# Designing a nanobody against a mycobacterial cold shock protein

The site on probable cold shock protein A from Mycobacteriales poses a mixed chemical problem. Its strands expose aromatic rings, while lysines and acidic residues lie around them, so a binder has to cover a hydrophobic patch and accommodate the neighboring charges at once. The binder here is a 126-residue nanobody (VHH). All structures and all verdicts on binding come from computation, not from experiment.

Target sequence: MAQGTVKWFNAEKGFGFIAPDDGSSDVFVHYSEIQGSGFRTLEENQKVEFEIGEGAKGPQAQNVTAL

Starting nanobody: EVQLVESGGGLVQPGGSLRLSCAASGRTLSGYDTAWFRQAPGQEREFVAGILVDVDYRLYADSVRGRFTNSRDNSKNTLYLQMNSLRAEDTAVYYCAAIGSDVDYYPFDYDSYDYWGQGTLVTVSS

Computed backbone of the complex, before any changes:
């Protein structure tokens, strides 16, 4: 599990990028990986916890949870 | 609605440089997410570099990071791909592409792109 901060997220397009806390390269996030029962969206500067993995369509953040 | 035409491909020695251009017409590129893909013989198209318009955010495949630089000149409605330190494995047809207004975008996936150029060949050989 990694932690990071949402750099930006575009709810209309359904994706964004997370800046990891360890300073590594930004990680792509698709809305389908956002955990929770409500709207699948993220806010700029939102703190998150996530896994880095390989999706079927390329590398991405998985199991993204707002902190 | 947008037409894309690539140019700038050619033969170059390993370690050399090329700059590709992608001229757009019909509509301005300023409203579109765009990317460069490439396809070597017998291979699937692979993502090379992209620009996400809303935040002017540039993406690179790991294989080209640090060697290629993409950019956009909105006044000329043109994308550029500066390719440095070229290697034999960079040999491919290079395509520029643009995403329309569909949902469920995956910027690394060629299936997400609606508009394509015809391609320009880059050959890196001794």
């Amino acid at each position: 599990m990694a932690q990071g901060t949402v750099k930006w997220f575009n709810a209309e397009k359904g994706f964004g990028f997370i800046a990891p806390d360890d300073g590594s390269s930004d990680v792509f996030v698709h809305y389908s990986e956002i955990q929770g029962s409500g709207f699948r969206t993220l806010e700029e500067n939102q703190k998150v916890e996530f896994e880095i993995g390989e999706g079927a369509k390329g590398p991405q953040a998985q199991n993204v949870t707002a902190l | 609605e947008v037409q894309l035409v690539e140019s700038g491909g050619g033969l170059v020695q390993p370690g050399g440089s090329l700059r590709l251009s992608c001229a757009a017409s019909g509509r301005t590129l300023s409203g579109y997410d765009t990317a460069w893909f490439r396809q070597a013989p017998g291979q699937e198209r692979e993502f090379v570099a992209g620009i996400l318009v809303d935040v002017d955010y540039r993406l690179y495949a790991d294989s080209v990071r640090g060697r290629f630089t993409n950019s956009r000149d909105n006044s000329k409605n043109t994308l550029y791909l500066q390719m440095n330190s070229l290697r034999a494995e960079d040999t491919a047809v290079y395509y520029c592409a643009a995403i329309g207004s569909d949902v469920d975008y995956y910027p690394f996936d060629y299936d997400s792109y609606d508009y394509w150029g015809q391609g320009t060949l880059v050959t890196v050989s001794s």

Numbering is sequential along each chain and follows no antibody scheme. Swapped residues always belong to the nanobody, and the partners they touch belong to the target. Initially, CDR2 covers the target's Trp8, Phe15 and Phe17, CDR3 reaches Phe28, His30 and Lys57, and CDR1 meets Lys13. Each mutant is built on the running best and compared with it.

## 1. D54R, Y105R, Y106E

Asp54 hydrogen-bonds to target Asn10 and forms a salt bridge with Lys13. Tyr105 packs against Lys13 and Phe15, and Tyr106 against Phe28, His30 and Lys57. Predicted affinity is lower, and the starting design stays. No reliable pose emerges. Adding positive charge near Lys13 and removing aromatic rings could both hurt.

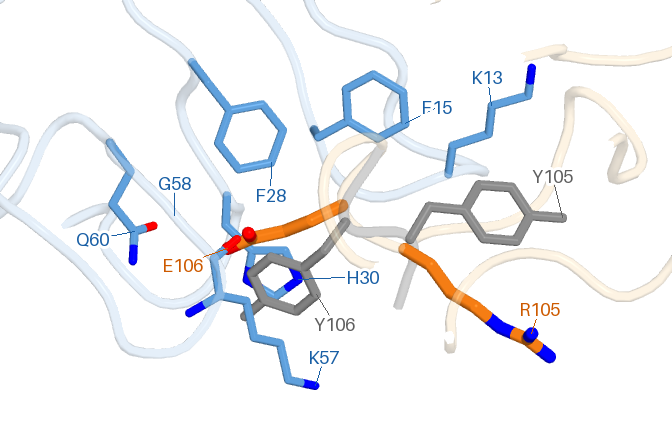
Y106E and Y105R, overlaid on the earlier pose near Lys13, Phe15, Phe28 and His30, with old side chains gray, new ones orange and target residues blue. Throughout, dashed lines are the polar contacts of just the one model drawn; the text follows the consensus of the predictions, so the two can differ.

## 2. S101W

Ser101 in CDR3 has no lasting contact with the target. With tryptophan there, predicted affinity is about the same, so the swap is not kept. Trp101 rests against target Lys13, while binder Asp104 trades its hydrogen bond to His30 for a backbone one to Lys57. These changes may cancel.

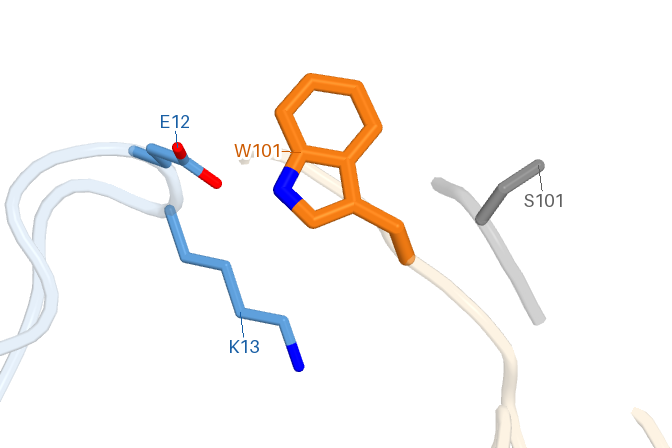
S101W near target Glu12 and Lys13, with the old binder overlaid on the new pose.

## 3. D33A, L59G, F108Y

Asp33 in CDR1 pairs with target Lys13, Leu59 lies against Phe17, and Phe108 against Phe28. The mutant has lower predicted affinity and is dropped. Its placement is uncertain. Losing a charge pair or stripping the side chain beside Phe17 might be responsible, but the swaps cannot be separated.

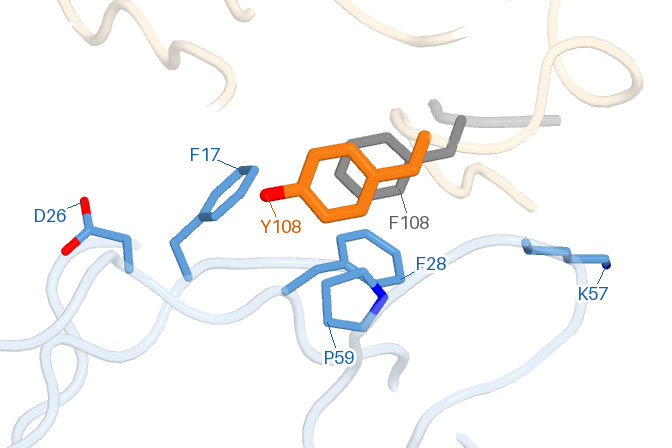
F108Y near target Phe17, Phe28 and Pro59.

## 4. L52I, D54L, S101W

Leu52 in CDR2 packs against target Trp8 and Phe15, Asp54 bonds to Asn10 and Lys13, and Ser101 has no steady partner. Predicted affinity is higher, making this the running best. Ile52 keeps both rings and also reaches Lys13, Leu54 leans on Asn10, and Trp101 makes a backbone hydrogen bond to Lys13. Closer packing around the lysine may outweigh the lost salt bridge, though no single swap can take the credit.

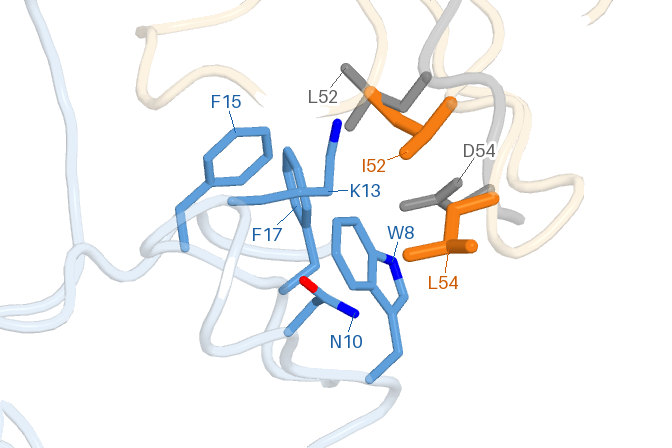
L52I and D54L beside target Trp8, Asn10, Lys13 and Phe15.

## 5. Y57F, W101S, V103S

Tyr57 in CDR2 lies against target Lys7, Trp8 and Phe17 and hydrogen-bonds to Asp26. Trp101 bonds to Lys13, and Val103 grazes Lys13 and Phe15. The result is lower predicted affinity, and nothing is kept. Phe57 retains the packing but lacks the hydroxyl for Asp26, Ser101 loses contact, and Ser103 only brushes Glu12 and Lys13. The missing hydrogen bonds plausibly contribute.

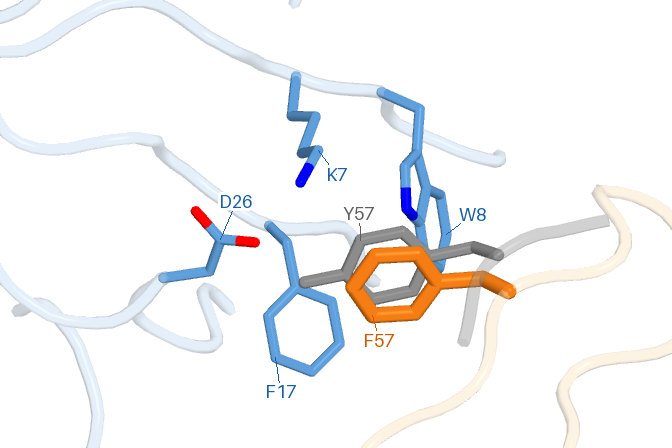
Y57F among target Lys7, Trp8, Phe17 and Asp26.

## 6. V103S

Val103 in CDR3 makes only glancing contact with target Lys13 and Phe15. Predicted affinity comes out lower, so valine stays. Ser103 still skims Lys13, but binder Pro107 leaves Phe15 and Asp109 loses its salt bridge to Lys57. The effect may be indirect, through the loop's shape.

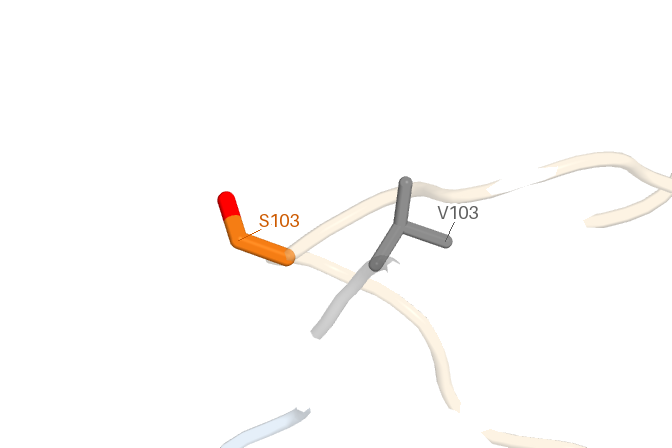
V103S, with no target residue close enough to be drawn.

## 7. I52R

Ile52 sits against target Trp8, Lys13 and Phe15. Arginine gives much lower predicted affinity and is discarded. The model cannot place this mutant with confidence. A long, positive side chain probably fits poorly between aromatic rings and a lysine.

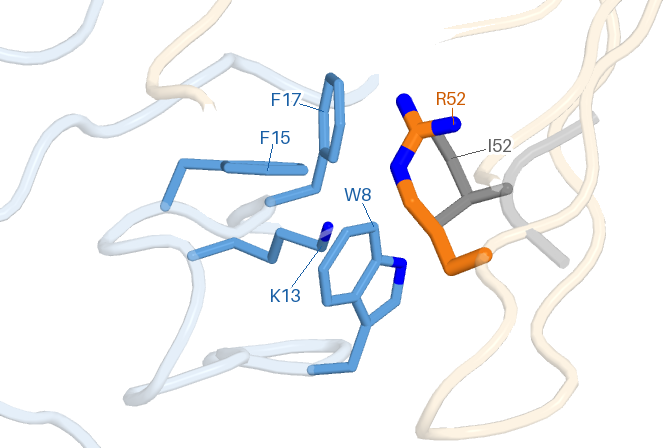
I52R near target Trp8, Lys13 and Phe15.

## 8. D33A

Asp33 forms a salt bridge with target Lys13. Predicted affinity is lower with alanine, and the aspartate is retained. No dependable pose is found. Since this swap stands alone, it suggests that the CDR1 carboxylate helps anchor the nanobody on the lysine.

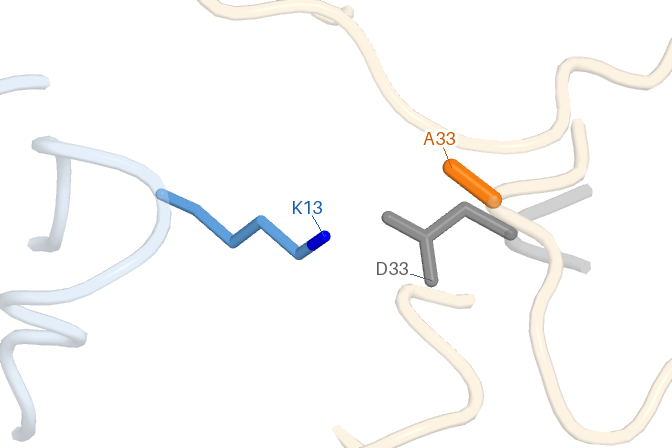
D33A beside target Lys13.

## 9. L54N, Y57R, P107T

Leu54 touches target Asn10, Tyr57 spans Lys7, Trp8, Phe17 and Asp26, and Pro107 nestles against Phe15, Phe17 and Phe28. This combination is set aside with far lower predicted affinity. Its pose is unresolved. Replacing both the tyrosine and the proline likely disrupts coverage of the aromatic patch.

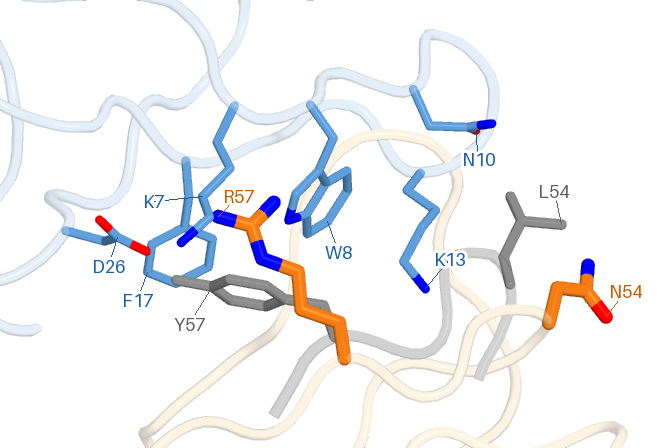
Y57R and L54N, overlaid on the earlier pose near target Lys7, Trp8, Asn10 and Phe17.

## 10. D104R

Asp104 in CDR3 hydrogen-bonds to target His30. The swap lowers predicted affinity and is not adopted. Arg104 instead bonds to the Ala11 backbone and lies against Lys13 and Tyr31, while binder Asp62 loses its hydrogen bond to Ser25. The new contacts apparently fail to offset the lost bonds and the positive charge beside Lys13.

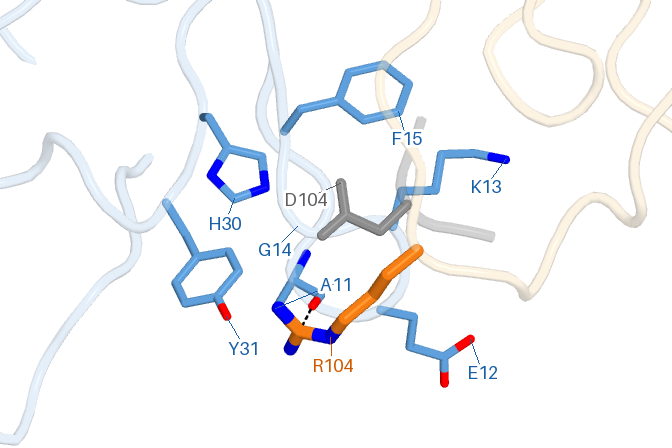
D104R near target Ala11, Lys13, His30 and Tyr31.

## 11. L59Q, Y106H

Leu59 rests on target Phe17. Tyr106 packs against Phe28, Lys57 and Gly58 and hydrogen-bonds to the Pro59 backbone. Predicted affinity is far lower, leaving the running best unchanged. The mutant has no trustworthy pose. Both swaps put more polar groups against target phenylalanines, which may explain the drop.

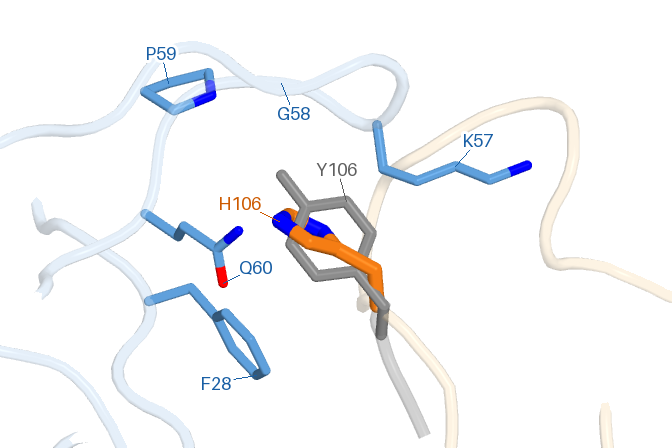
Y106H near target Phe28, Lys57, Gly58 and Pro59.

## 12. S112E

Ser112 in CDR3 has no consistent target partner. Predicted affinity is much higher with glutamate, and this mutant becomes the running best. Glu112 forms a salt bridge with target Lys57, which also pairs with binder Asp109. The longer, acidic side chain seems to reach a charge that serine could not use.

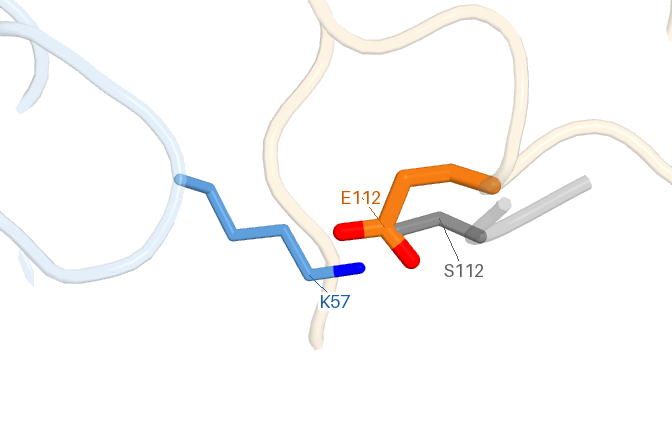
S112E beside target Lys57.

## 13. L54D, E112G

Leu54 now lies against target Asn10 and Lys13, and Glu112 pairs with Lys57. Together the swaps give much lower predicted affinity, and neither is kept. Asp54 regains its bonds to Asn10 and Lys13, but Gly112 touches nothing steadily, and binder Ile52 and Trp101 lose contacts with Lys13. Given mutant 12, removing the glutamate is the likelier cause.

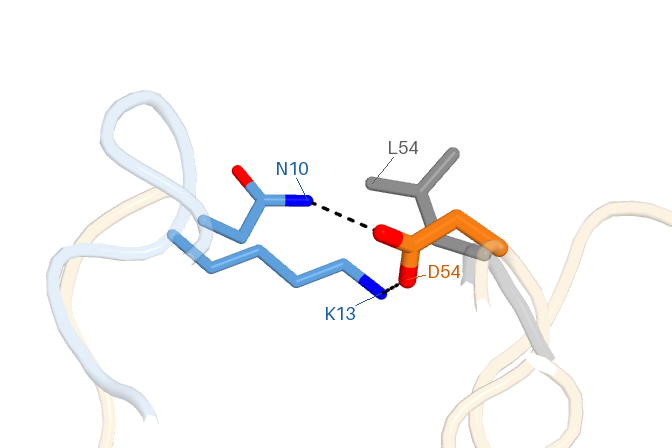
L54D beside target Asn10 and Lys13.

## 14. Y57F, D109L, E112Y

Tyr57 hydrogen-bonds to target Asp26 while packing on Lys7, Trp8 and Phe17. Asp109 and Glu112 both pair with Lys57. Predicted affinity falls far below that of the running best, which stays. Phe57 loses the hydrogen bond, Leu109 merely leans on Lys57, and Tyr112 has no stable contact. Leaving that lysine without its acidic partners is probably costly.

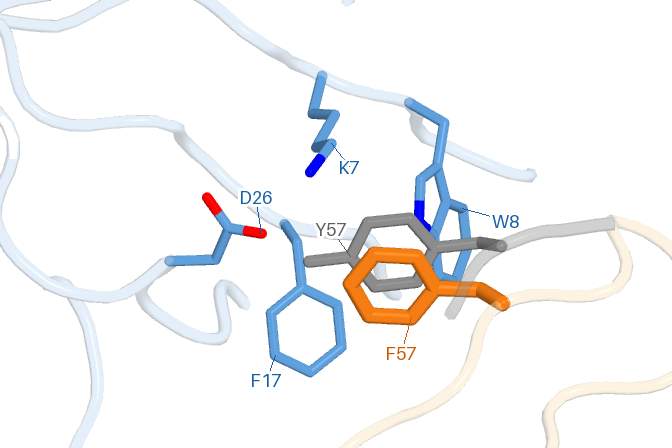
Y57F near target Lys7, Trp8, Phe17 and Asp26.

## 15. L54D, V103S

Leu54 packs against target Asn10 and Lys13, while Val103 skims Lys13 and Phe15. The pair yields higher predicted affinity and is carried forward. Asp54 hydrogen-bonds to Asn10 and forms a salt bridge with Lys13, and Ser103 remains peripheral. The restored polar bonds may pay off now that Glu112 is kept, but neither swap is tested alone in this background. The contacts do not explain why Ser103, unfavorable in mutant 6, is tolerated here.

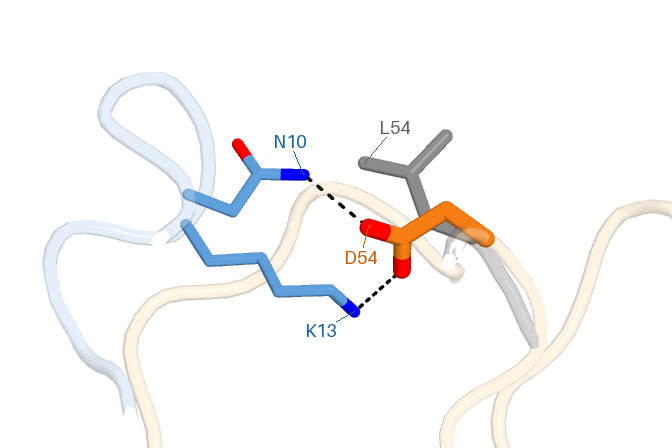
L54D with target Asn10 and Lys13.

## 16. D33E, D104R

Asp33 pairs with target Lys13, and Asp104 bonds to His30. Predicted affinity is much lower, so both aspartates stay. No convincing pose is obtained. Arg104 was already unfavorable alone, which leaves the effect of the longer acid at position 33 unknown.

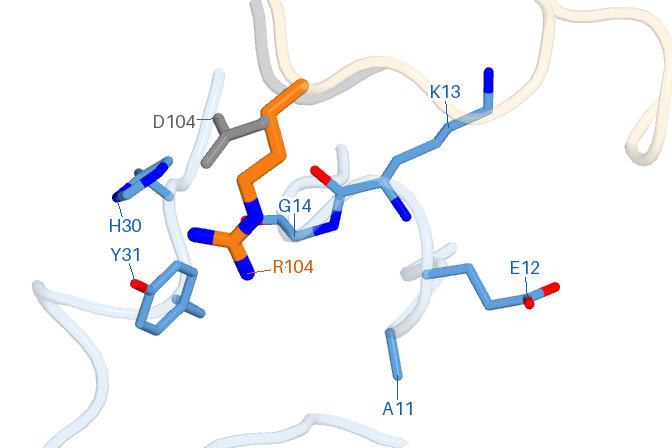
D104R, overlaid on the earlier pose near target Lys13, His30 and Tyr31.

## 17. Y57L, S103A, D109H

Tyr57 contacts target Lys7, Trp8, Phe17 and Asp26, Ser103 brushes Lys13 and Phe15, and Asp109 pairs with Lys57. With far lower predicted affinity, the mutant is dropped. Leu57 keeps the packing without bonding to Asp26, Ala103 stays marginal, and His109 touches Lys57 without a salt bridge. Binder Asp54 also loses its bridge to Lys13. Packing alone seems a poor substitute for these polar links.

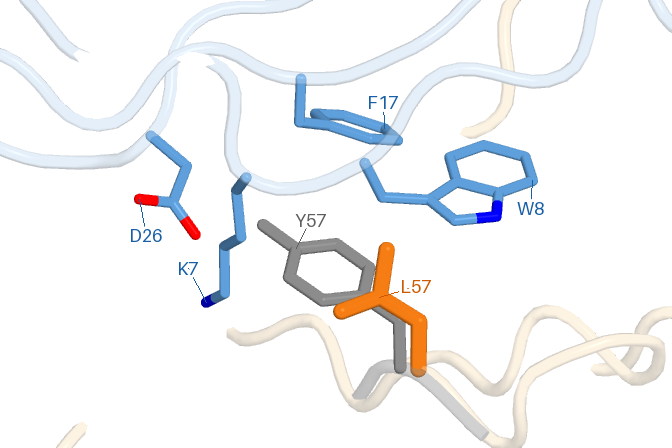
Y57L among target Lys7, Trp8, Phe17 and Asp26.

## 18. I52L, V55L, D109N

Ile52 touches target Trp8, Lys13 and Phe15, Val55 rests on Trp8, and Asp109 pairs with Lys57. Predicted affinity is much lower, and the running best stands. Leu52 no longer reaches Lys13, Leu55 leaves Trp8, and Asn109 bonds to the Lys57 backbone in place of the salt bridge. Binder Asp54 loses its bonds to Asn10 and Lys13, suggesting that even conservative swaps can shift CDR2.

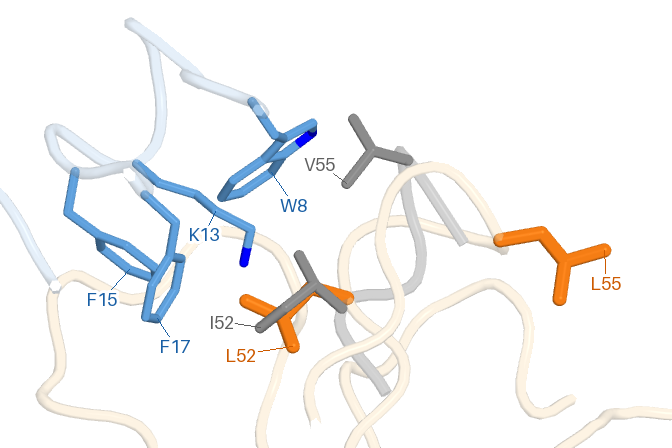
I52L and V55L near target Trp8, Lys13 and Phe15.

## What the predictions favor

The best design overall is mutant 15, which differs from the start by L52I, S101W, V103S and S112E. Its predicted affinity is much higher than the starting nanobody's, and its interface is modelled with confidence.

Final nanobody: EVQLVESGGGLVQPGGSLRLSCAASGRTLSGYDTAWFRQAPGQEREFVAGIIVDVDYRLYADSVRGRFTNSRDNSKNTLYLQMNSLRAEDTAVYYCAAIGWDSDYYPFDYDEYDYWGQGTLVTVSS

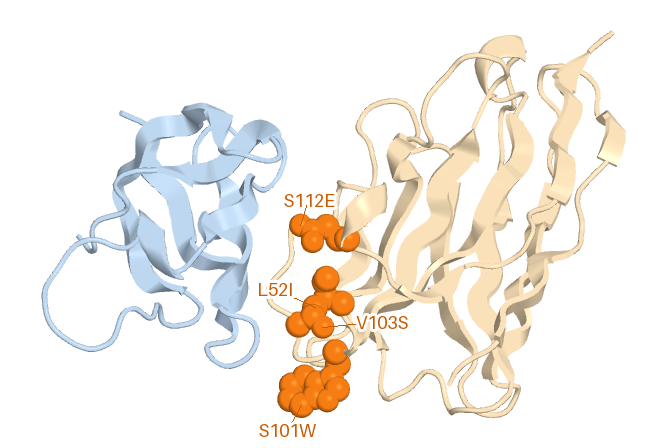
The final complex, with the target pale blue, the binder pale orange and side chains that differ from the start as orange spheres.

The predictions favor a hydrophobic center with acidic edges. Binder Ile52, Val55, Leu59, Tyr105, Tyr106, Pro107 and Phe108 cover the target's Trp8, Phe15, Phe17 and Phe28. Tyrosine appears to suit binder position 57, where it both packs and bonds to target Asp26, although it is only ever replaced alongside other swaps.

Around this center, binder Asp33 and Asp54 pair with target Lys13, Asp104 bonds to His30, and Asp109 and Glu112 pair with Lys57. Single swaps support the acids at 33, 104 and 112, with Glu112 giving the clearest gain. Position 54 also tolerates leucine, and neither Trp101 nor Ser103 helps when tried alone. The modelled results argue against placing arginine near target Lys13, putting small or polar side chains over the aromatic patch, and removing the acids that meet Lys57.